Scientist: How can an antibody cover exposed hydrophobic helices while satisfying the charges beside them? The target is a Chloroflexota DUF2203 family protein: MQTPRFSFMEPMMKYFTVEEANALLPKLEPIMKQLLDRRARASRLAQQMGDVLSDLRSNVGGPELSTLTQDFAAIERMIYKIQAHGVVIKDVNAGLLDFLSQRNGRDVYLCWKYGEEKIEYYHELHTGFAGRQHVE

The starting Fv is: VH: EVQLVESGGGLVQPGGSLRLSCAASGFTVSLYTMHWVRQAPGKGLEWVASISSYSGRISYADSVKGRFTISADTSKNTAYLQMNSLRAEDTAVYYCARIDILTARFSLDYWGQGTLVTVSS VL: DIQMTQSPSSLSASVGDRVTITCRASQSILDYLAWYQQKPGKAPKLLIYSADSLQSGVPSRFSGSRSGTDFTLTISSLQPEDFATYYCQQSYYWPLGGFTFGQGTKVEIK

Here is the predicted structure of the unmutated complex.
């Protein structure tokens, strides 16, 4: 019954228009919110546990580590959900998503950061968020 | 300081078995994905197996599927590679490495120094 | 499997030279590509992740770029410590498994 490969995930090369990417945001925004909330909790708990975790043989375990493992499992699942739409996760911590697109026959990324209402920017493949330009 | 130390390599006859260990310090393996990558003498790198202790997911390269088993023991902060039915083409340095799902994603950011496995008659 | 074709297999260069290494994927991998440096007897070291992002502690003379399924590692001014073998690696199926590496490019002293 079990399949040993990532059968739920296909290789996806998909070009988005601004309209197509914006149509996905209602599905992606709630997933990204949960991902960022889980990430933030995991980071706080890991920081609070820093002294406890410094001796991994004597201090590993307990309800805090169980909570962290549940958070990491949830984050991994949400990464797969986002990837299933053919969307690039550029930075989980910053909430950055890129949508492969074309402009004048060359590949670019339509860029969305969690918290932005809609897709309004693109960037060249190598410039990232800092180099983004308005689509209009 | 993040460290990964592989052990358990050695000389073994074809059809034999070895168990490799990857002892981790400076991080807990239960919060990372752990990976084995091998390099035959004079050759390039080949991914072998991966485990995510926090999700229970495991994957293997086709070349080792059914012969190798990856596992982790979170109480010892150690990942393992059980290698059975060894063949001459399994001769390699075996590295363990990790991926941090939250940073350096897609990429093996820390590697051990490797342990040599030689399969020879 | 996603095949990674790396070129050249080796090159000779002098300190101060600009060095370019190319890797081609057999299908789209978006920007899920990493570059590693390996010195003799040592484990690989991560240089570039996500095609063009510099790993912490890696000198700014290293850079990565993508055009379609072609990926490039550039060393802008080669230093003595940069003589090594370089590997590209696709991670399209991350966080687990299915990784493939290019065959490597050895950068040697001219």
């Amino acid at each position: 019954m079990q399949t040993p490969r990532f059968s739920f995930m296909e290789p996806m090369m998909k070009y988005f228009t601004v309209e197509e990417a914006n149509a996905l945001l209602p599905k992606l925004e709630p997933i990204m919110k949960q991902l960022l909330d889980r990430r933030a909790r995991a980071s706080r708990l890991a920081q609070q546990m820093g002294d406890v975790l410094s001796d991994l043989r004597s201090n590993v375990g307990g309800p805090e580590l169980s909570t962290l493992t549940q958070d990491f499992a949830a984050i991994e699942r949400m990464i797969y959900k986002i990837q299933a739409h053919g969307v690039v996760i550029k930075d989980v911590n910053a909430g950055l998503l890129d949508f492969l697109s074309q402009r004048n026959g060359r590949d670019v990324y339509l860029c969305w950061k969690y918290g932005e209402e809609k897709i309004e920017y693109y960037h060249e493949l190598h410039t990232g968020f800092a180099g983004r330009q308005h689509v209009e | 300081e993040v460290q990964l130390v592989e052990s358990g390599g050695g000389l073994v006859q074809p059809g034999g078995s070895l168990r490799l260990s990857c002892a981790a310090s400076g991080f807990t393996v239960s919060l990372y994905t752990m990976h084995w990558v091998r390099q035959a003498p004079g050759k390039g790198l080949e991914w072998v197996a991966s485990i995510s202790s926090y999700s229970g997911r495991i994957s293997y390269a086709d070349s080792v599927k059914g012969r190798f088993t990856i596992s982790a023991d979170t109480s010892k902060n150690t990942a393992y590679l059980q290698m059975n039915s060894l063949r001459a083409e399994d001769t390699a340095v075996y590295y363990c490495a990790r991926i941090d799902i939250l940073t350096a994603r897609f990429s093996l950011d820390y590697w051990g120094q490797g342990t040599l496995v030689t399969v020879s008659s | 499997d996603i095949q990674m074709t790396q070129s050249p297999s080796s090159l000779s260069a002098s300190v101060g030279d600009r060095v370019t290494i190319t890797c081609r994927a057999s299908q789209s991998i978006l920007d899920y590509l990493a570059w590693y440096q390996q010195k003799p007897g040592k484990a690989p070291k991560l240089l570039i992740y996500s095609a063009d992002s510099l790993q912490s502690g890696v000198p700014s003379r290293f850079s990565g770029s993508r055009s379609g399924t072609d990926f490039t590692l550039t060393i802008s001014s080669l230093q003595p410590e940069d003589f090594a073998t370089y590997y590209c690696q696709q991670s399209y199926y991350w966080p687990l498994g299915g990784f493939t590496f290019g065959q490597g490019t050895k950068v040697e002293i001219k």

Colleague: All structures and outcomes here are computed, not measured. Numbering runs sequentially along each chain, and residues without VH or VL are the target's.

Scientist: Does the variant with G to S at VH position 56 and W to R at VL position 94 lose affinity? The glycine has no steady contact; the tryptophan grazes Y80 and Q83.

Colleague: No, it gains predicted affinity and becomes the parent. The pose shifts, and arginine meets P11 and hydrogen-bonds to Q83 and, through backbone, Y80. That may explain it, though neither replacement is isolated.

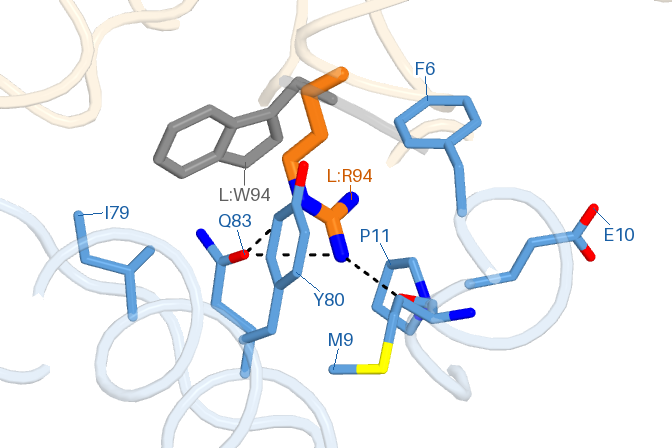
W to R at VL position 94 near P11, Y80 and Q83, with old side chain gray, new orange and target blue. Throughout, dashed lines are the polar contacts of just the one model drawn; a bond that most other predictions lack is treated as absent in the text.

Scientist: How do R to I at VH position 57, I to R at VH 101 and R to V at VL 94 change affinity? VH R57 pairs with E76; VH I101 touches F72, E76 and I79.

Colleague: They probably lower it greatly. VH R101 takes over the salt bridge but loses I79, while VL V94 loses contact, apparently a poor exchange.

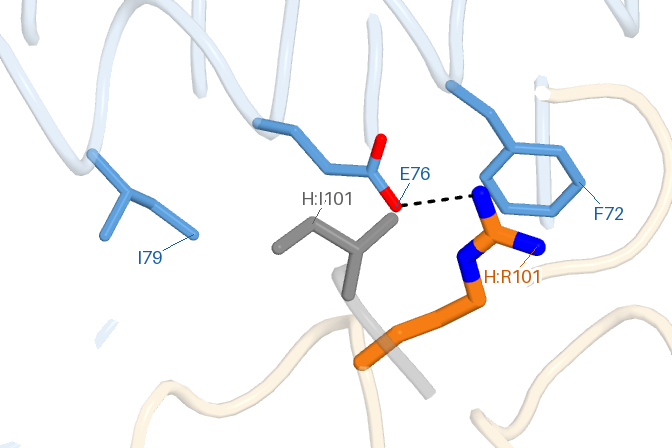
I to R at VH position 101 near F72, E76 and I79.

Scientist: Tighter or looser after S to R at VH position 56, Y to R at VL 93 and R to Y at VL 94? The serine is free, the tyrosine brushes E10, and the arginine holds Q83.

Colleague: Neither, really, as modelled. A new salt bridge from VL R93 to E10 may offset the lost hydrogen bonds. The parent stays.

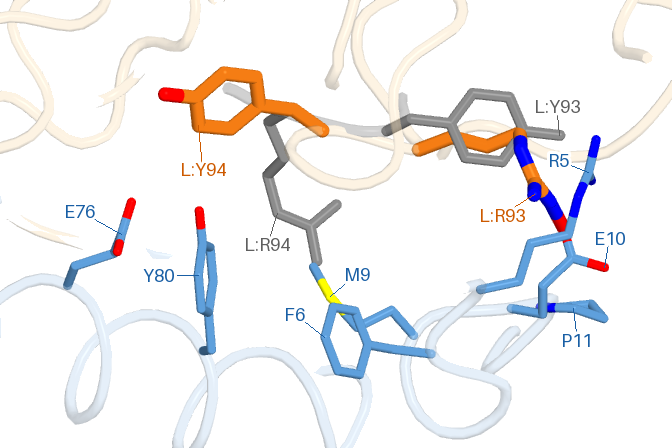
Y to R at VL position 93 and R to Y at VL 94 near E10 and Y80.

Scientist: Evaluate T to V at VH position 28 with, in VL, D to N at 52, P to Y at 95 and G to N at 97. The first three touch L53, K90 and Y80, respectively.

Colleague: A better predicted binder, and the new parent. Valine adds M49, tyrosine keeps Y80, and VL N52 trades a salt bridge for hydrogen bonds to K90 and the L125 backbone. Packing and polar contacts could both contribute.

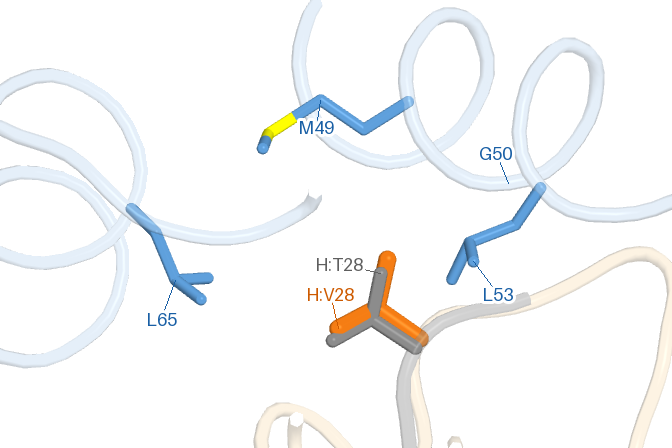
T to V at VH position 28 near M49 and L53.

Scientist: What would you expect from F to L at VH position 27, Y to N at VL 93 and G to P at VL 98? The phenylalanine skims G50 and L53, the tyrosine Y80.

Colleague: Expect roughly unchanged binding, so the parent stays. All three make little or no contact, which may be why.

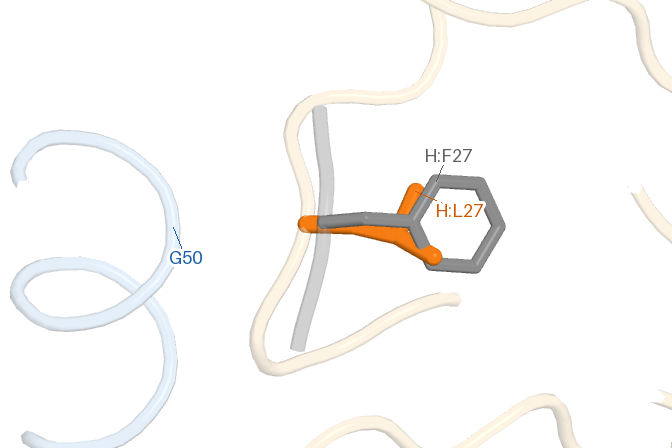
F to L at VH position 27 near G50.

Scientist: Are those same two VL replacements deleterious alongside I to D at VH position 99, which has no steady target contact?

Colleague: No, the combination is predicted to be advantageous and becomes the parent. VL N93 meets P11, and VH R57 regains an E76 salt bridge the previous parent lacks. But the last variant restores that too, and the aspartate makes no steady contact, so contacts leave the gain largely unexplained.

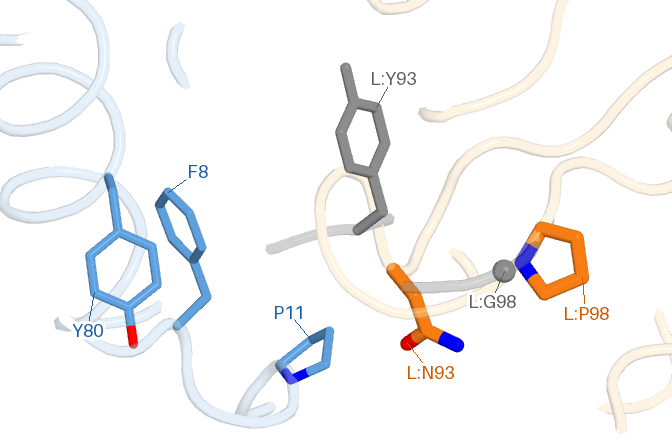
Y to N at VL position 93 and G to P at VL 98 near F8, P11 and Y80.

Scientist: Is affinity lost with S to T at VH position 30, L to F at VH 31, Y to V at VL 92 and R to S at VL 94? The leucine nestles among A46, L65, L68, T69 and F72; the others touch L65 (faintly), P11 and Q83.

Colleague: Yes, predicted affinity is lost. Phenylalanine misses A46, perhaps fitting less well, and VL S94 exchanges Q83 for a Y80 hydrogen bond.

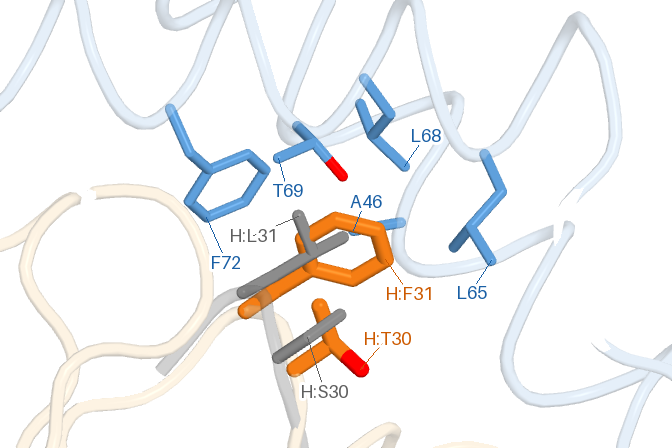
S to T at VH position 30 and L to F at VH 31 near L65 and F72.

Scientist: How do L to V at VH position 102, S to H at VL 50 and Y to H at VL 95 change affinity? The leucine touches R39, S43, F72 and I75; the serine, K90; the tyrosine, F8, E76, Y80 and Q83.

Colleague: They probably lower it. The shorter valine loses S43 and VL H95 disengages, seemingly outweighing extra contact between VL H50 and K90.

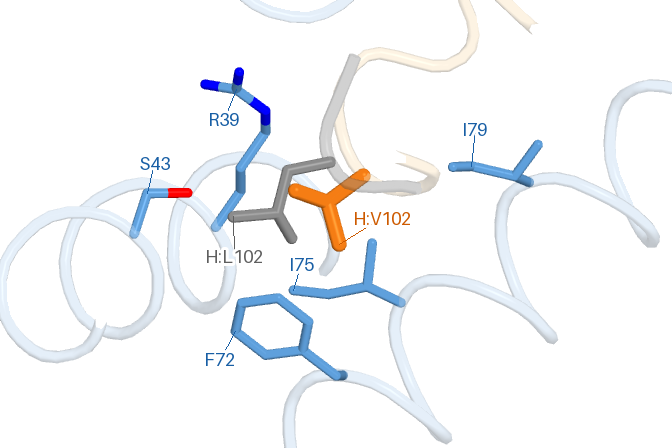
L to V at VH position 102 near R39, S43 and F72.

Scientist: Tighter or looser after F to V at VH position 27, L to R at VH 31, Y to H at VL 32 and Y to F at VL 92? The phenylalanine skims L53, the leucine covers the L65 patch, and the tyrosines contact Q83 and P11.

Colleague: Looser, by prediction. Arginine keeps only A46 and F72, its charge probably ill suited there. Both VL contacts fade.

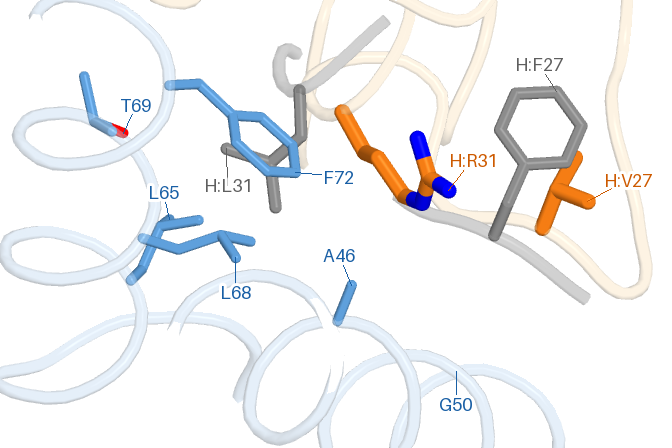
F to V at VH position 27 and L to R at VH 31 near G50, L65 and F72.

Scientist: Evaluate I to L at VH position 101, L to F at VH 102, S to D at VL 28 and Y to F at VL 32. The VH pair touches F72, the serine touches M13, and the tyrosine hydrogen-bonds to Q83.

Colleague: A far worse predicted binder. Packing persists, but VL F32 and VL Y95 both lose their hydrogen bonds to Q83, which may explain part of the drop.

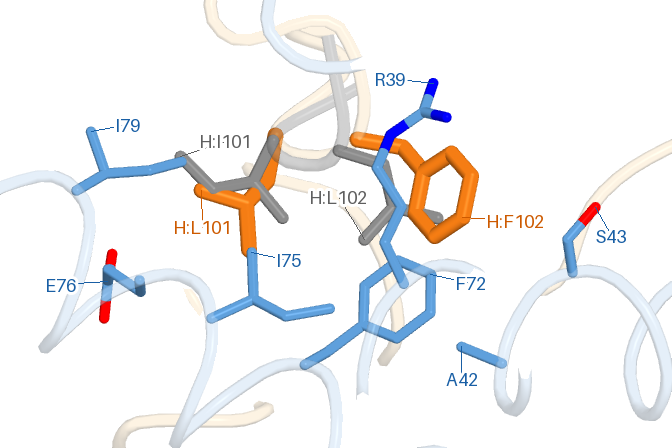
I to L at VH position 101 and L to F at VH 102 near F72 and I75.

Scientist: What would you expect from R to F at VH position 57 and D to M at VL 31? The originals form salt bridges with E76 and K90.

Colleague: Expect much weaker binding. In a shifted pose, phenylalanine finds P4 and methionine lies against V88 and Y109. Such packing probably cannot repay two lost charge pairs.

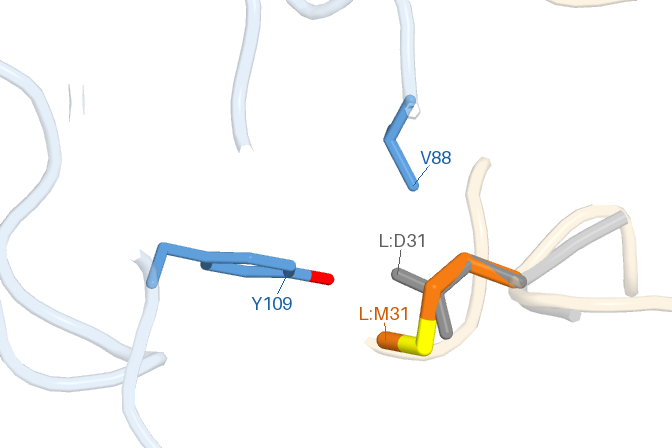
D to M at VL position 31 near V88 and Y109, with the parent overlaid on the new pose.

Scientist: Are L to M at VH position 31, L to F at VH 102, L to V at VL 30 and Y to N at VL 92 deleterious? Both VH leucines touch F72; VL L30 touches M13 and V88, and the tyrosine P11.

Colleague: Yes, severely, as computed. Methionine loses A46 and L65, phenylalanine gains nothing, and both VL residues move onto M12, suggesting a poorer fit.

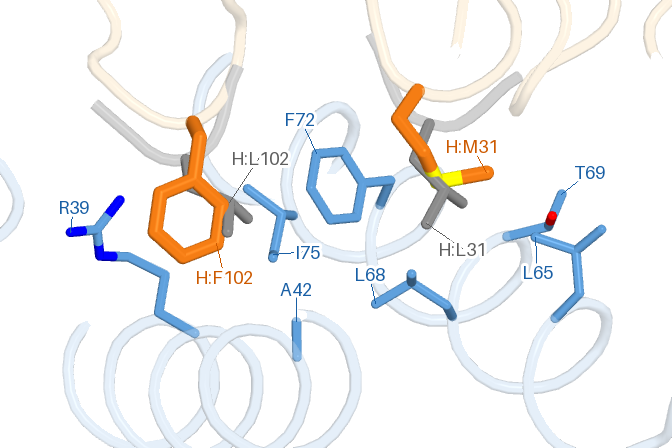
L to M at VH position 31 and L to F at VH 102 near L68, F72 and I75.

Scientist: Is affinity lost with S to P at VH position 55 and Y to M at VL 92? The serine hydrogen-bonds to E76; the tyrosine rests on P11.

Colleague: Yes, the predicted loss is large. Methionine keeps P11, but proline cannot donate a hydrogen bond and VH Y54 also releases E76, likely leaving that carboxylate short of partners.

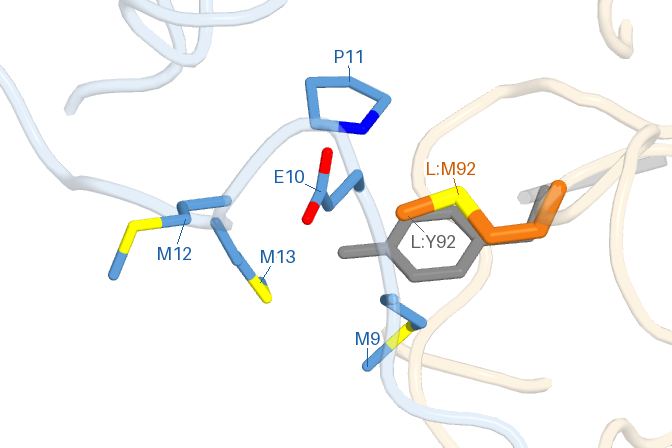
Y to M at VL position 92 near P11 and M13.

Scientist: How do F to I at VH position 27 and S to L at VL 28 change affinity? The phenylalanine skims G50 and L53; the serine touches M13.

Colleague: They probably leave it unchanged. Isoleucine skims the same pair and leucine brushes M13 and Y15, suggesting tolerant edge positions.

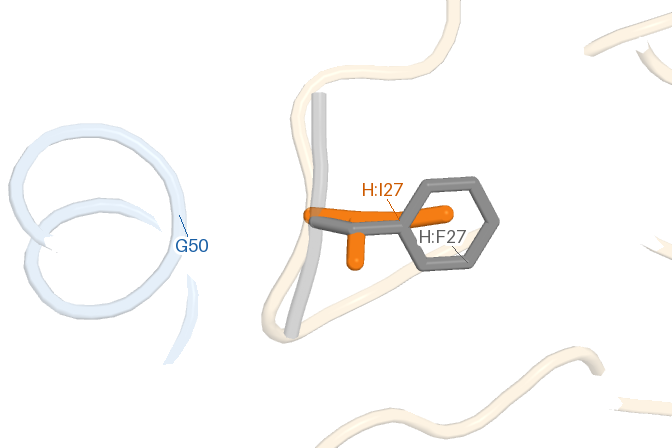
F to I at VH position 27 near G50.

Scientist: Which design is best overall?

Colleague: The sixth variant, predicted to bind far better than the start. It carries V28, S56 and D99 in VH, and N52, N93, R94, Y95, N97 and P98 in VL: VH: EVQLVESGGGLVQPGGSLRLSCAASGFVVSLYTMHWVRQAPGKGLEWVASISSYSSRISYADSVKGRFTISADTSKNTAYLQMNSLRAEDTAVYYCARDDILTARFSLDYWGQGTLVTVSS VL: DIQMTQSPSSLSASVGDRVTITCRASQSILDYLAWYQQKPGKAPKLLIYSANSLQSGVPSRFSGSRSGTDFTLTISSLQPEDFATYYCQQSYNRYLNPFTFGQGTKVEIK

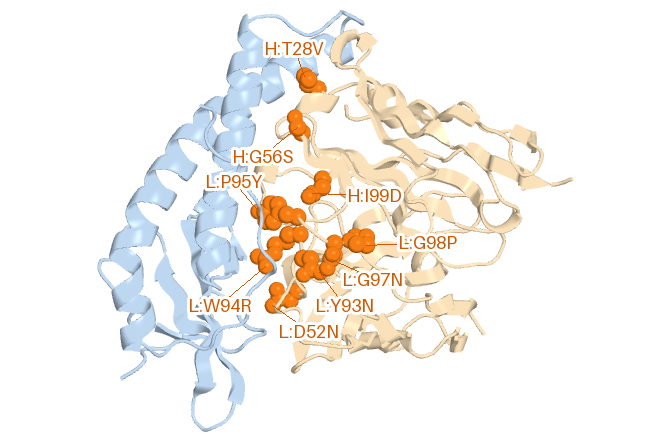
The final complex, with target pale blue, binder pale orange and side chains differing from the start as orange spheres.

Scientist: What does this target want?

Colleague: The predictions favor branched aliphatic side chains around F72, namely VH L31, VH I101 and VH L102, with VH V28 against M49. They favor donors and a positive charge around E76, from VH Y54, VH S55 and VH R57, and acidic VL D31 opposite K90. Around Y80 and Q83, they favor side chains that can both pack and hydrogen-bond: VL Y32, VL R94 and VL Y95. Since replacements come in groups, individual roles remain inferences, but the predictions discourage reshaping those leucines, putting charge into the hydrophobic patch, or stripping polar partners from E76, Q83 and K90.